The target was a DUF1018 domain-containing protein from Flavobacteriales.

Target sequence: MKHSAQLHKKLYSLYKEKGLTDDRRELVLNFTDGRTNNSSELSTNEIISFISLLAGEKPKKKSPELNVKKLFHLCHLYGWKKFDAEKNKNVVDTEHLNEWLIKYGKYHKQLNDHTQQEINKVTVQFEMVVNKLLKAI

Starting minibinder sequence: MTRFERELRALSDDELFAAKNDVIFQFMLAERQGRRAEARRLERMLDPMSEEVKRVNRARRAQ

This is the structural model for those sequences.
């Protein structure tokens, strides 16, 4: 079994919707740059990309998004924020946050280089420090 | 290796992390209060503490 039957079902439905059923072999051949005219020979990633292309959507590389909500909330509370004129509101000052994470954070790296578990841990670290600071002033 | 570095090496991992966080708190407080000489002293203490934390983190990944 080379690919998910569900993805092939979606592809077939898309051919029918767009009126491309008679052109499907040529479209696959062009998509693969001459390698095959048979969608059953496409990898799962290729089928996903081909479906997106036929739907008129640009392919998107999806990265796991980190949940940083609590860390950013603590930044706002502490005052690491700056005005964003395009959004007409304050947003987190990620330059200050990244400097702190690199110099003093438990893992000594930029925000986007952390795993989710590491984000959870540096959030606890920052919370403990900020809580002490807010009590001392 | 300095005496301070030997003392850091003797701490458990949890003790090291707690000690470093306390110095970070003292450093950020000194900065906020304009105590520049104290802030510089605390920042110099943080350098070896950070290196020891990096060593501990590398050791944990090798397990």
């Amino acid at each position: 079994m080379k690919h998910s039957a569900q993805l092939h079902k979606k592809l077939y439905s898309l051919y029918k919707e767009k009126g491309l059923t008679d052109d499907r072999r040529e479209l696959v051949l062009n998509f693969t740059d001459g390698r095959t005219n048979n969608s059953s020979e496409l990898s799962t990633n290729e089928i996903i990309s081909f479906i997106s292309l036929l739907a008129g959507e640009k392919p998107k590389k999806k990265s796991p998004e980190l949940n940083v909500k609590k860390l950013f909330h603590l930044c706002h509370l502490y005052g690491w924020k700056k005005f964003d004129a395009e959004k007409n509101k304050n947003v987190v000052d990620t330059e200050h946050l990244n400097e702190w994470l690199i110099k003093y954070g438990k893992y000594h790296k930029q925000l986007n280089d952390h795993t989710q578990q590491e984000i959870n841990k540096v959030t606890v670290q920052f919370e403990m420090v900020v809580n002490k600071l807010l009590k001392a002033i | 290796m300095t005496r301070f570095e030997r003392e850091l090496r003797a701490l458990s991992d949890d003790e090291l992390f707690a000690a470093k966080n306390d110095v970070i708190f003292q450093f950020m407080l000194a900065e906020r209060q304009g105590r520049r000489a104290e802030a510089r002293r605390l920042e110099r203490m943080l350098d070896p503490m950070s290196e020891e934390v990096k060593r501990v983190n590398r050791a944990r990944r090798a397990q």

All structures and binding outcomes below are computational predictions, and none was tested experimentally.

## Variant 1: S50A

S50, in helix 3 of the binder, lightly contacted target K103 and H108. Against the starting design, which served as the reference, S50A was predicted to be a large impairment. No reliable binding mode emerged, and the serine's marginal contacts did not explain so large an effect.

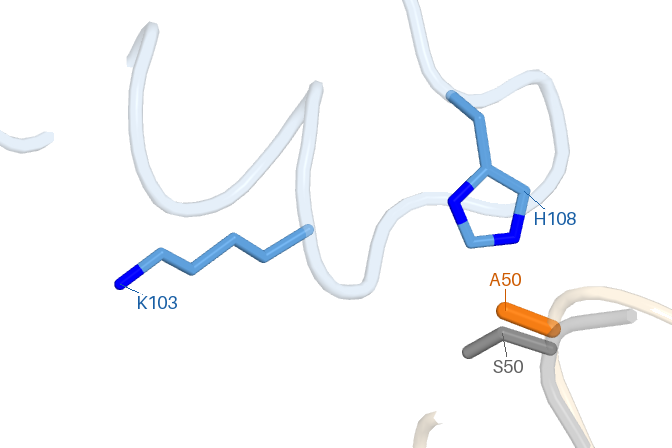
S50A overlaid on the earlier pose near target K103 and H108, with the old side chain gray, the new one orange and target residues blue, as in all close-ups. These views use one predicted model apiece and draw its polar contacts as dashes; the description keeps to bonds found in a majority of the models.

## Variant 2: L29R

L29, in binder helix 2, rested against target L133 and A136. With L29R in place, predicted binding fell sharply. The complex could not be modelled with confidence. A charged side chain may have been awkward beside these nonpolar residues, although this result did not establish that leucine was required.

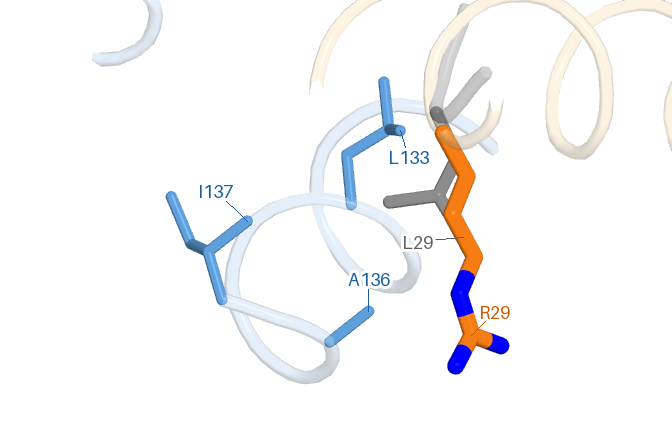
L29R overlaid on the earlier pose, with target L133, A136 and I137.

## Variant 3: F25Q

The ring of binder F25, in helix 2, lay against target K132, L133 and A136. Introduced into the reference, F25Q severely impaired computed binding. The variant had no dependable pose, leaving it unclear whether loss of the ring or some feature of glutamine was responsible.

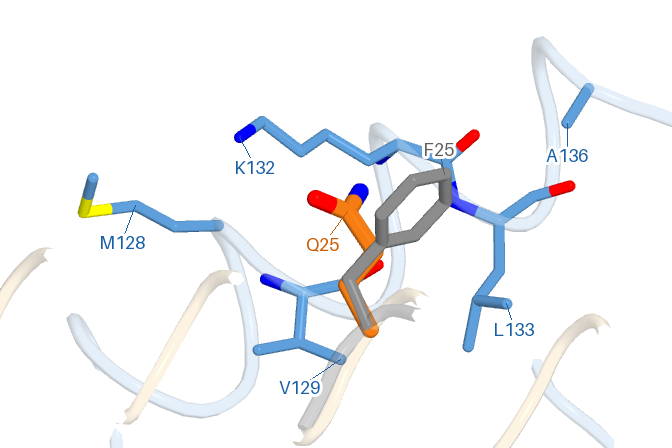
F25Q overlaid on the earlier pose, with target M128, V129, K132, L133 and A136.

## Variant 4: I24T

I24, in binder helix 2, nestled against target W100, Y104 and V129. According to the model, I24T probably weakened recognition of the target greatly. No convincing complex was obtained. Threonine keeps the branched shape of isoleucine but is smaller and carries a hydroxyl, which likely suited this hydrophobic patch poorly.

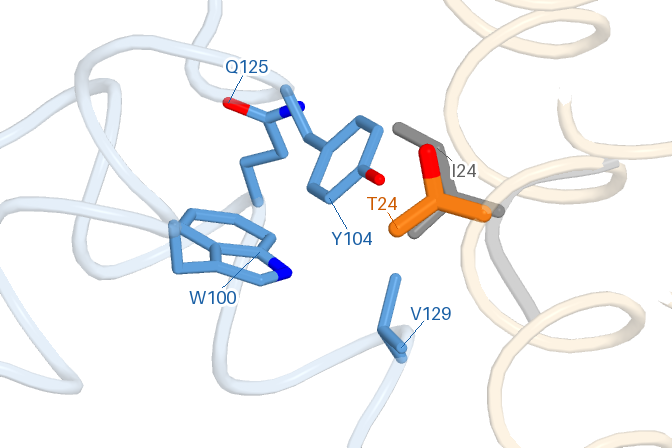
I24T overlaid on the earlier pose, with target W100, Y104, Q125 and V129.

## Variant 5: A59E and R61E

Neither A59 nor R61, both in binder helix 3, made a persistent target contact. The predicted effect of A59E with R61E was an improvement, and this variant became the reference. E59 remained off the interface, while E61 lay near the like-charged target E118, so direct contacts did not account for the gain. Added negative charge may have complemented the lysine-rich target, but the two substitutions were not tested separately.

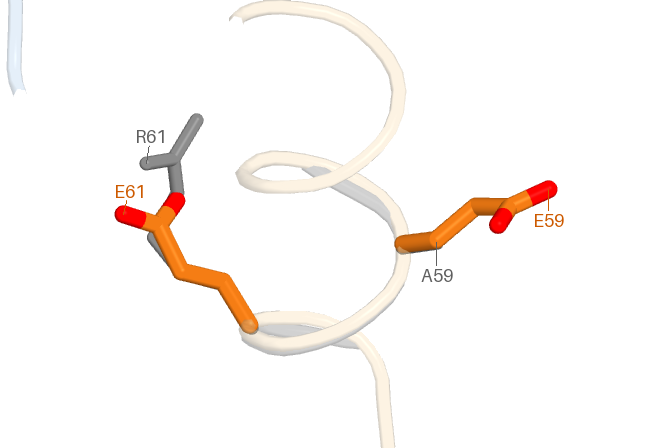
A59E and R61E, with no target residue close enough to be drawn.

## Variant 6: S50A

In the new reference, binder S50 formed a hydrogen bond with the backbone of target K103. With S50A in place, modelled binding dropped steeply. A50 only grazed target H108. Binder M28 also lost contact with target W100, binder L29 separated from target A136, and binder E43 lost its hydrogen bond to target Y104. In this background, the serine hydroxyl may have helped hold both helices in position.

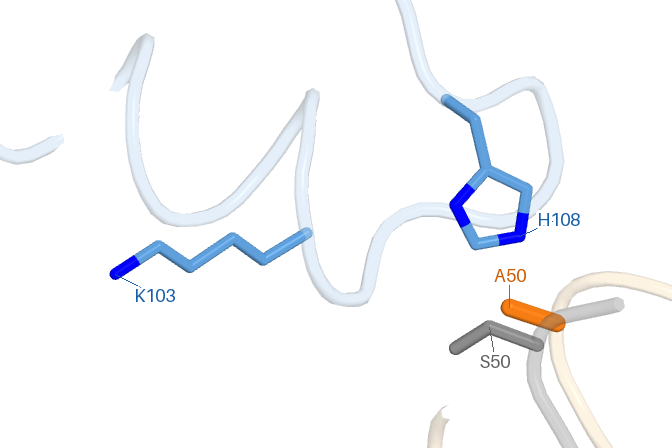
S50A, with target K103 and H108.

## Variant 7: V53T

V53, in binder helix 3, sat at the edge of target loop residues K106 and H108. Swapped into the reference, V53T strengthened predicted binding and was carried forward with A59E and R61E. T53 kept the same faint contacts. Binder F17 gained contact with target Q125, while binder K20 lost its hydrogen bond to the backbone of target Y104. A polar side chain of similar shape plausibly suited this polar loop, although no new bond from T53 confirmed it.

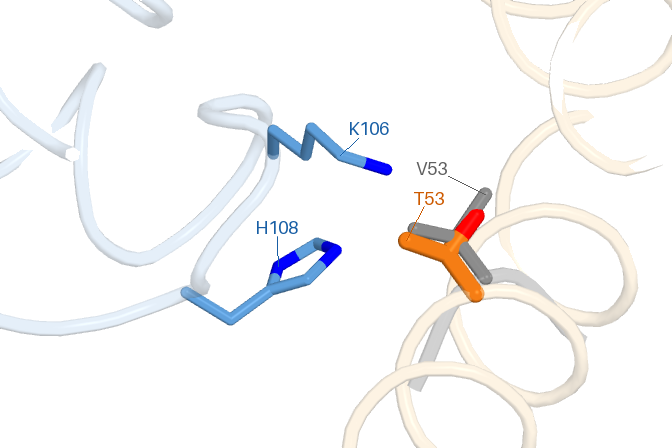
V53T, with target K106 and H108.

## Variant 8: N57Q

N57, in binder helix 3, was hydrogen-bonded to the backbone of target K106. The model indicated that N57Q probably impaired recognition severely. It found no trustworthy arrangement of the two chains. Glutamine offers the same amide one methylene farther out, suggesting that the backbone bond depended on precise reach.

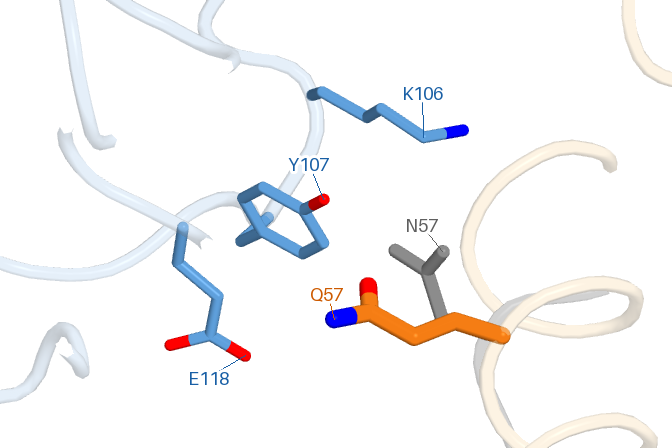
N57Q overlaid on the earlier pose, with target K106, Y107 and E118.

## Variant 9: K20V and N57H

K20, in binder helix 2, formed a hydrogen bond with target H108, and binder N57 formed one with the target K106 backbone. K20V with N57H was computed to be a major impairment. V20 had no lasting contact, and H57 leaned against target Y107. Binder M28 lost target W100, and binder E43 exchanged its bond to target Y104 for a salt bridge with target K103. New hydrogen bonds from binder R32 to the target Y78 backbone and from binder T53 to target H108 evidently did not compensate. Loss of the original bonds to the loop was a likely cause, though neither substitution was isolated.

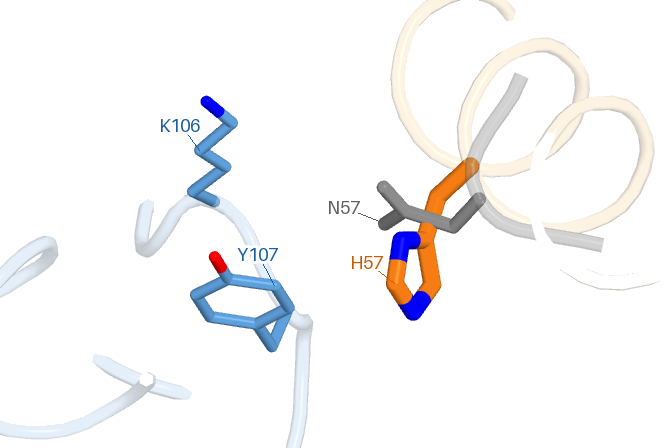
N57H, with target K106 and Y107.

## Variant 10: F25L

Binder F25 still covered target K132, L133 and A136. With F25L in place, predicted binding declined. L25 retained target K132 and L133 but did not reach A136, and binder M28 lost contact with target W100. The smaller side chain apparently gave up some packing without finding new partners.

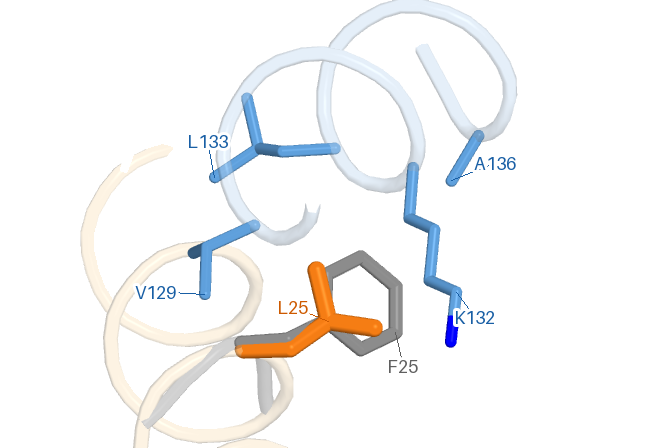
F25L, with target V129, K132, L133 and A136.

## Variant 11: F25E

F25E placed a carboxylate where the binder's ring met target K132, L133 and A136. In the reference background, it left computed binding essentially unchanged and was not retained. E25 lay against target M128, V129 and K132. Binder M28 gained contact with target W80 and binder R32 bonded to the target Y78 backbone, while binder I24 lost target V129. These rearrangements, and perhaps the positive charge of target K132, may have offset the missing ring. No salt bridge was seen, however, and the contrast with glutamine, tested in an earlier background, remained unresolved.

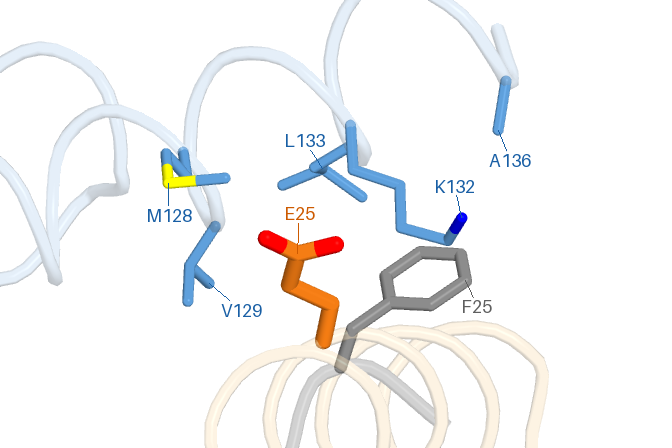
F25E, with target M128, V129, K132, L133 and A136.

## Variant 12: F27I and K54H

F27, in binder helix 2, rested against target Y104, and K54, in binder helix 3, against target H108. In the model, F27I with K54H probably weakened recognition by a wide margin. I27 still met target Y104, but H54 made no stable contact. The hydrogen bonds from binder K20 to target H108 and from binder N57 to the target K106 backbone also disappeared. This suggested a loosened hold on the loop, which could not be assigned to either substitution alone.

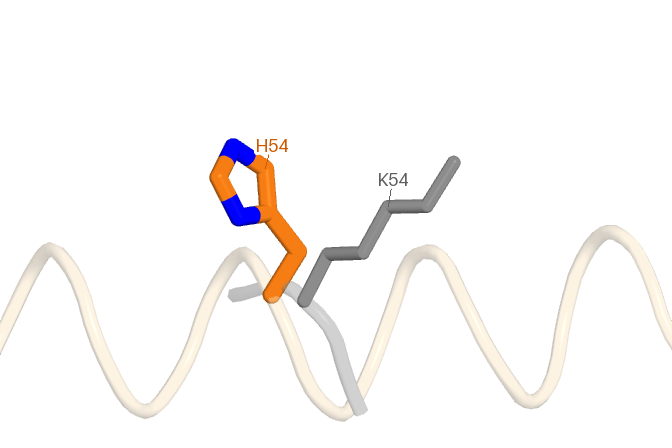
K54H, with the earlier binder overlaid on the new pose and no target residue close enough to be drawn.

## Variant 13: E43K

E43, in binder helix 3, was hydrogen-bonded to target Y104. The predicted effect of E43K was a severe impairment. The binder could not be placed reliably. Lysine cannot accept a hydrogen bond as a carboxylate does, and its positive charge may also have been repelled by target K103.

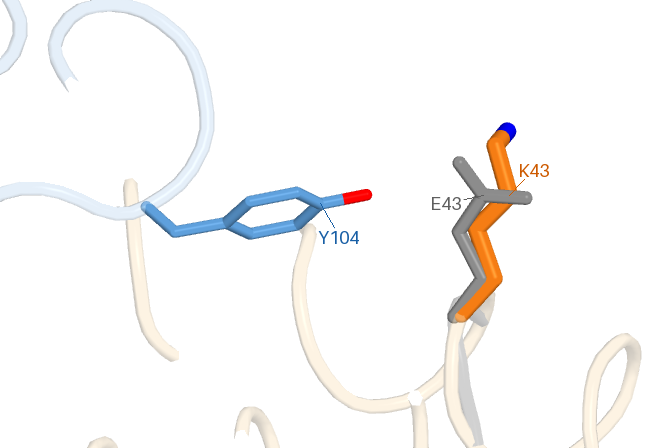
E43K overlaid on the earlier pose, with target Y104.

## Variant 14: F25W and M28L

In binder helix 2, F25 contacted target K132, L133 and A136, while M28 lay among target Y78, W100, V129 and L133. With F25W and M28L in place, expected binding fell markedly. The pose shifted: W25 only brushed target L53, L28 had no consistent partner, and binder E43 lost its bond to target Y104. The bulkier indole, the branched replacement for flexible methionine, or both may have fitted the original site poorly.

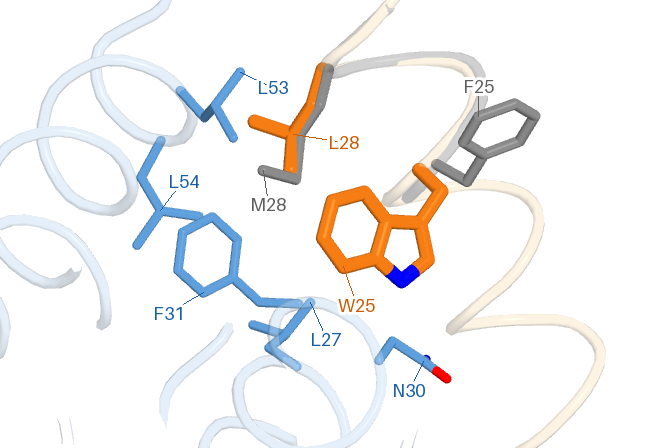
F25W and M28L, with the earlier binder overlaid on the new pose and target L27, N30, F31, L53 and L54 drawn.

## Variant 15: N57K

N57K replaced the binder amide that bonded to the target K106 backbone. Introduced into the reference, it greatly reduced predicted binding. No credible pose was found. As with glutamine and histidine, the larger side chain probably could not reproduce the geometry of asparagine, and here it also brought positive charge toward a target lysine.

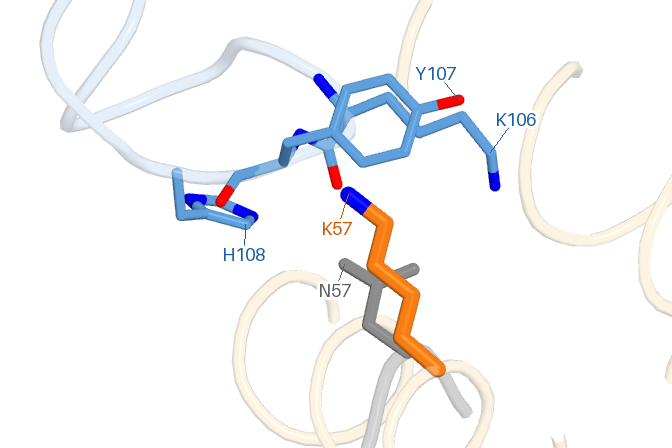
N57K overlaid on the earlier pose, with target K106, Y107 and H108.

## Variant 16: L29R

Binder L29 still lay against target L133 and A136, in a reference that now carried V53T, A59E and R61E. According to the model, L29R probably left recognition intact, and it was not carried forward. R29 only skimmed target L133 and binder F25 lost target A136, but binder D13 gained a salt bridge with target K106. That bridge may have balanced the lost packing. Compared with variant 2, this suggested that tolerance at position 29 depended on the rest of the binder.

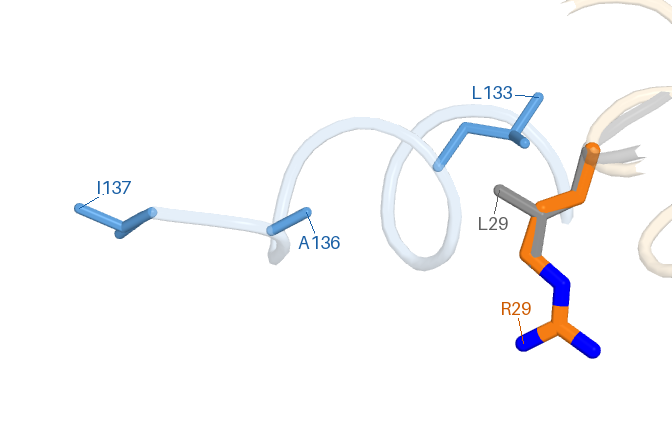
L29R, with target L133, A136 and I137.

## Variant 17: F17Y and R32F

In binder helix 2, F17 contacted target K106, K121 and Q125, and R32 lay against target Y78. F17Y with R32F was predicted to be an impairment. Y17 kept only target K106, and F32 met target I137 instead of Y78. Binder K20 gained packing and a backbone hydrogen bond with target Y104, and binder T53 bonded to target H108. The lost contacts may have outweighed these gains, but the contribution of each substitution was unknown.

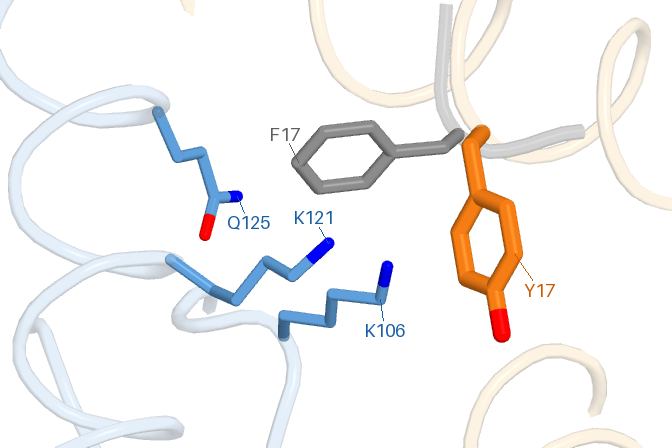
F17Y, with target K106, K121 and Q125.

## Variant 18: S50A

In the current reference, binder S50 made only glancing contact with target K103 and H108, without the backbone bond seen before variant 6. With S50A in place, predicted binding rose, and the substitution was kept. A50 made the same light contacts, and binder K20 regained its hydrogen bond to the target Y104 backbone. Alanine favors helices and may have cost little where the hydroxyl was not bonded to the target. Variant 1 had also lacked that bond, however, so the contacts did not fully explain the reversal.

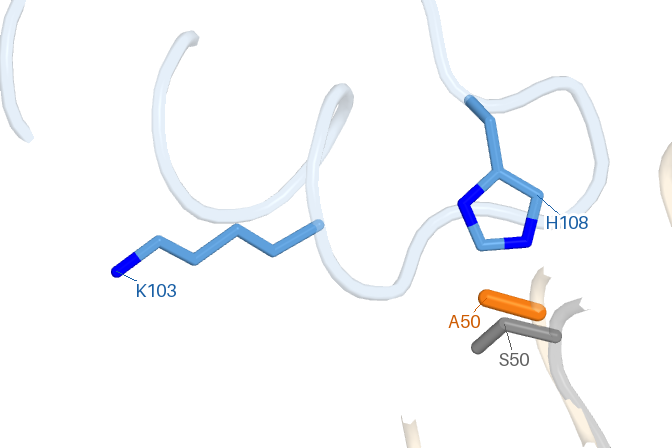
S50A, with target K103 and H108.

## Final design and preferences of the target

The best design combined S50A, V53T, A59E and R61E. Its predicted binding was far better than that of the starting design, and its interface was modelled with confidence.

Final sequence: MTRFERELRALSDDELFAAKNDVIFQFMLAERQGRRAEARRLERMLDPMAEETKRVNREREAQ

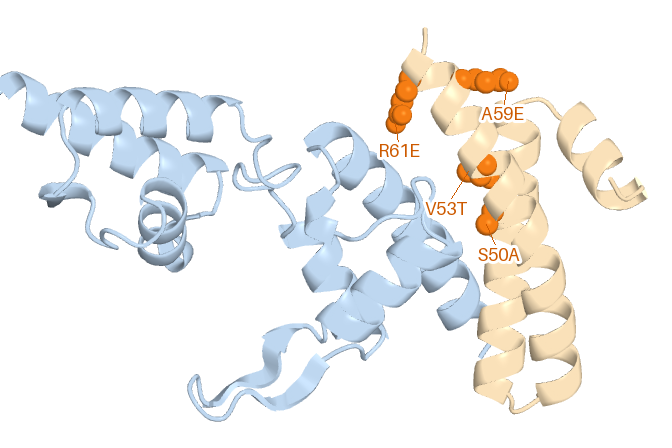
The final complex, with the target pale blue, the binder pale orange and side chains that differ from the start shown as orange spheres.

The predictions favored a hydrophobic face on binder helix 2, with I24 against target Y104 and V129, F25 and L29 against target L133 and A136, and M28 among target Y78, W100, V129 and L133. Threonine at binder position 24 was strongly disfavored. Position 25 accepted glutamate as an alternative to phenylalanine, but glutamine and leucine fared worse. Arginine at position 29 was at best neutral.

Around target residues 104 to 108, the predictions favored well-placed polar groups: a hydrogen-bond acceptor at binder E43 for target Y104, and the short amide of binder N57 for the target K106 backbone. Lysine at either position, or a longer amide at 57, was unfavorable. Binder F17, K20, F27, M28, R32 and K54 also appeared worth keeping, although each was changed only as part of a pair.

The predicted gains came from the margins of the interface in binder helix 3: a small polar residue at 53, the pair of glutamates at 59 and 61, and alanine at 50. That alanine was favorable only once the other three substitutions were present, so the predictions favored judging each substitution in the background where it would be used.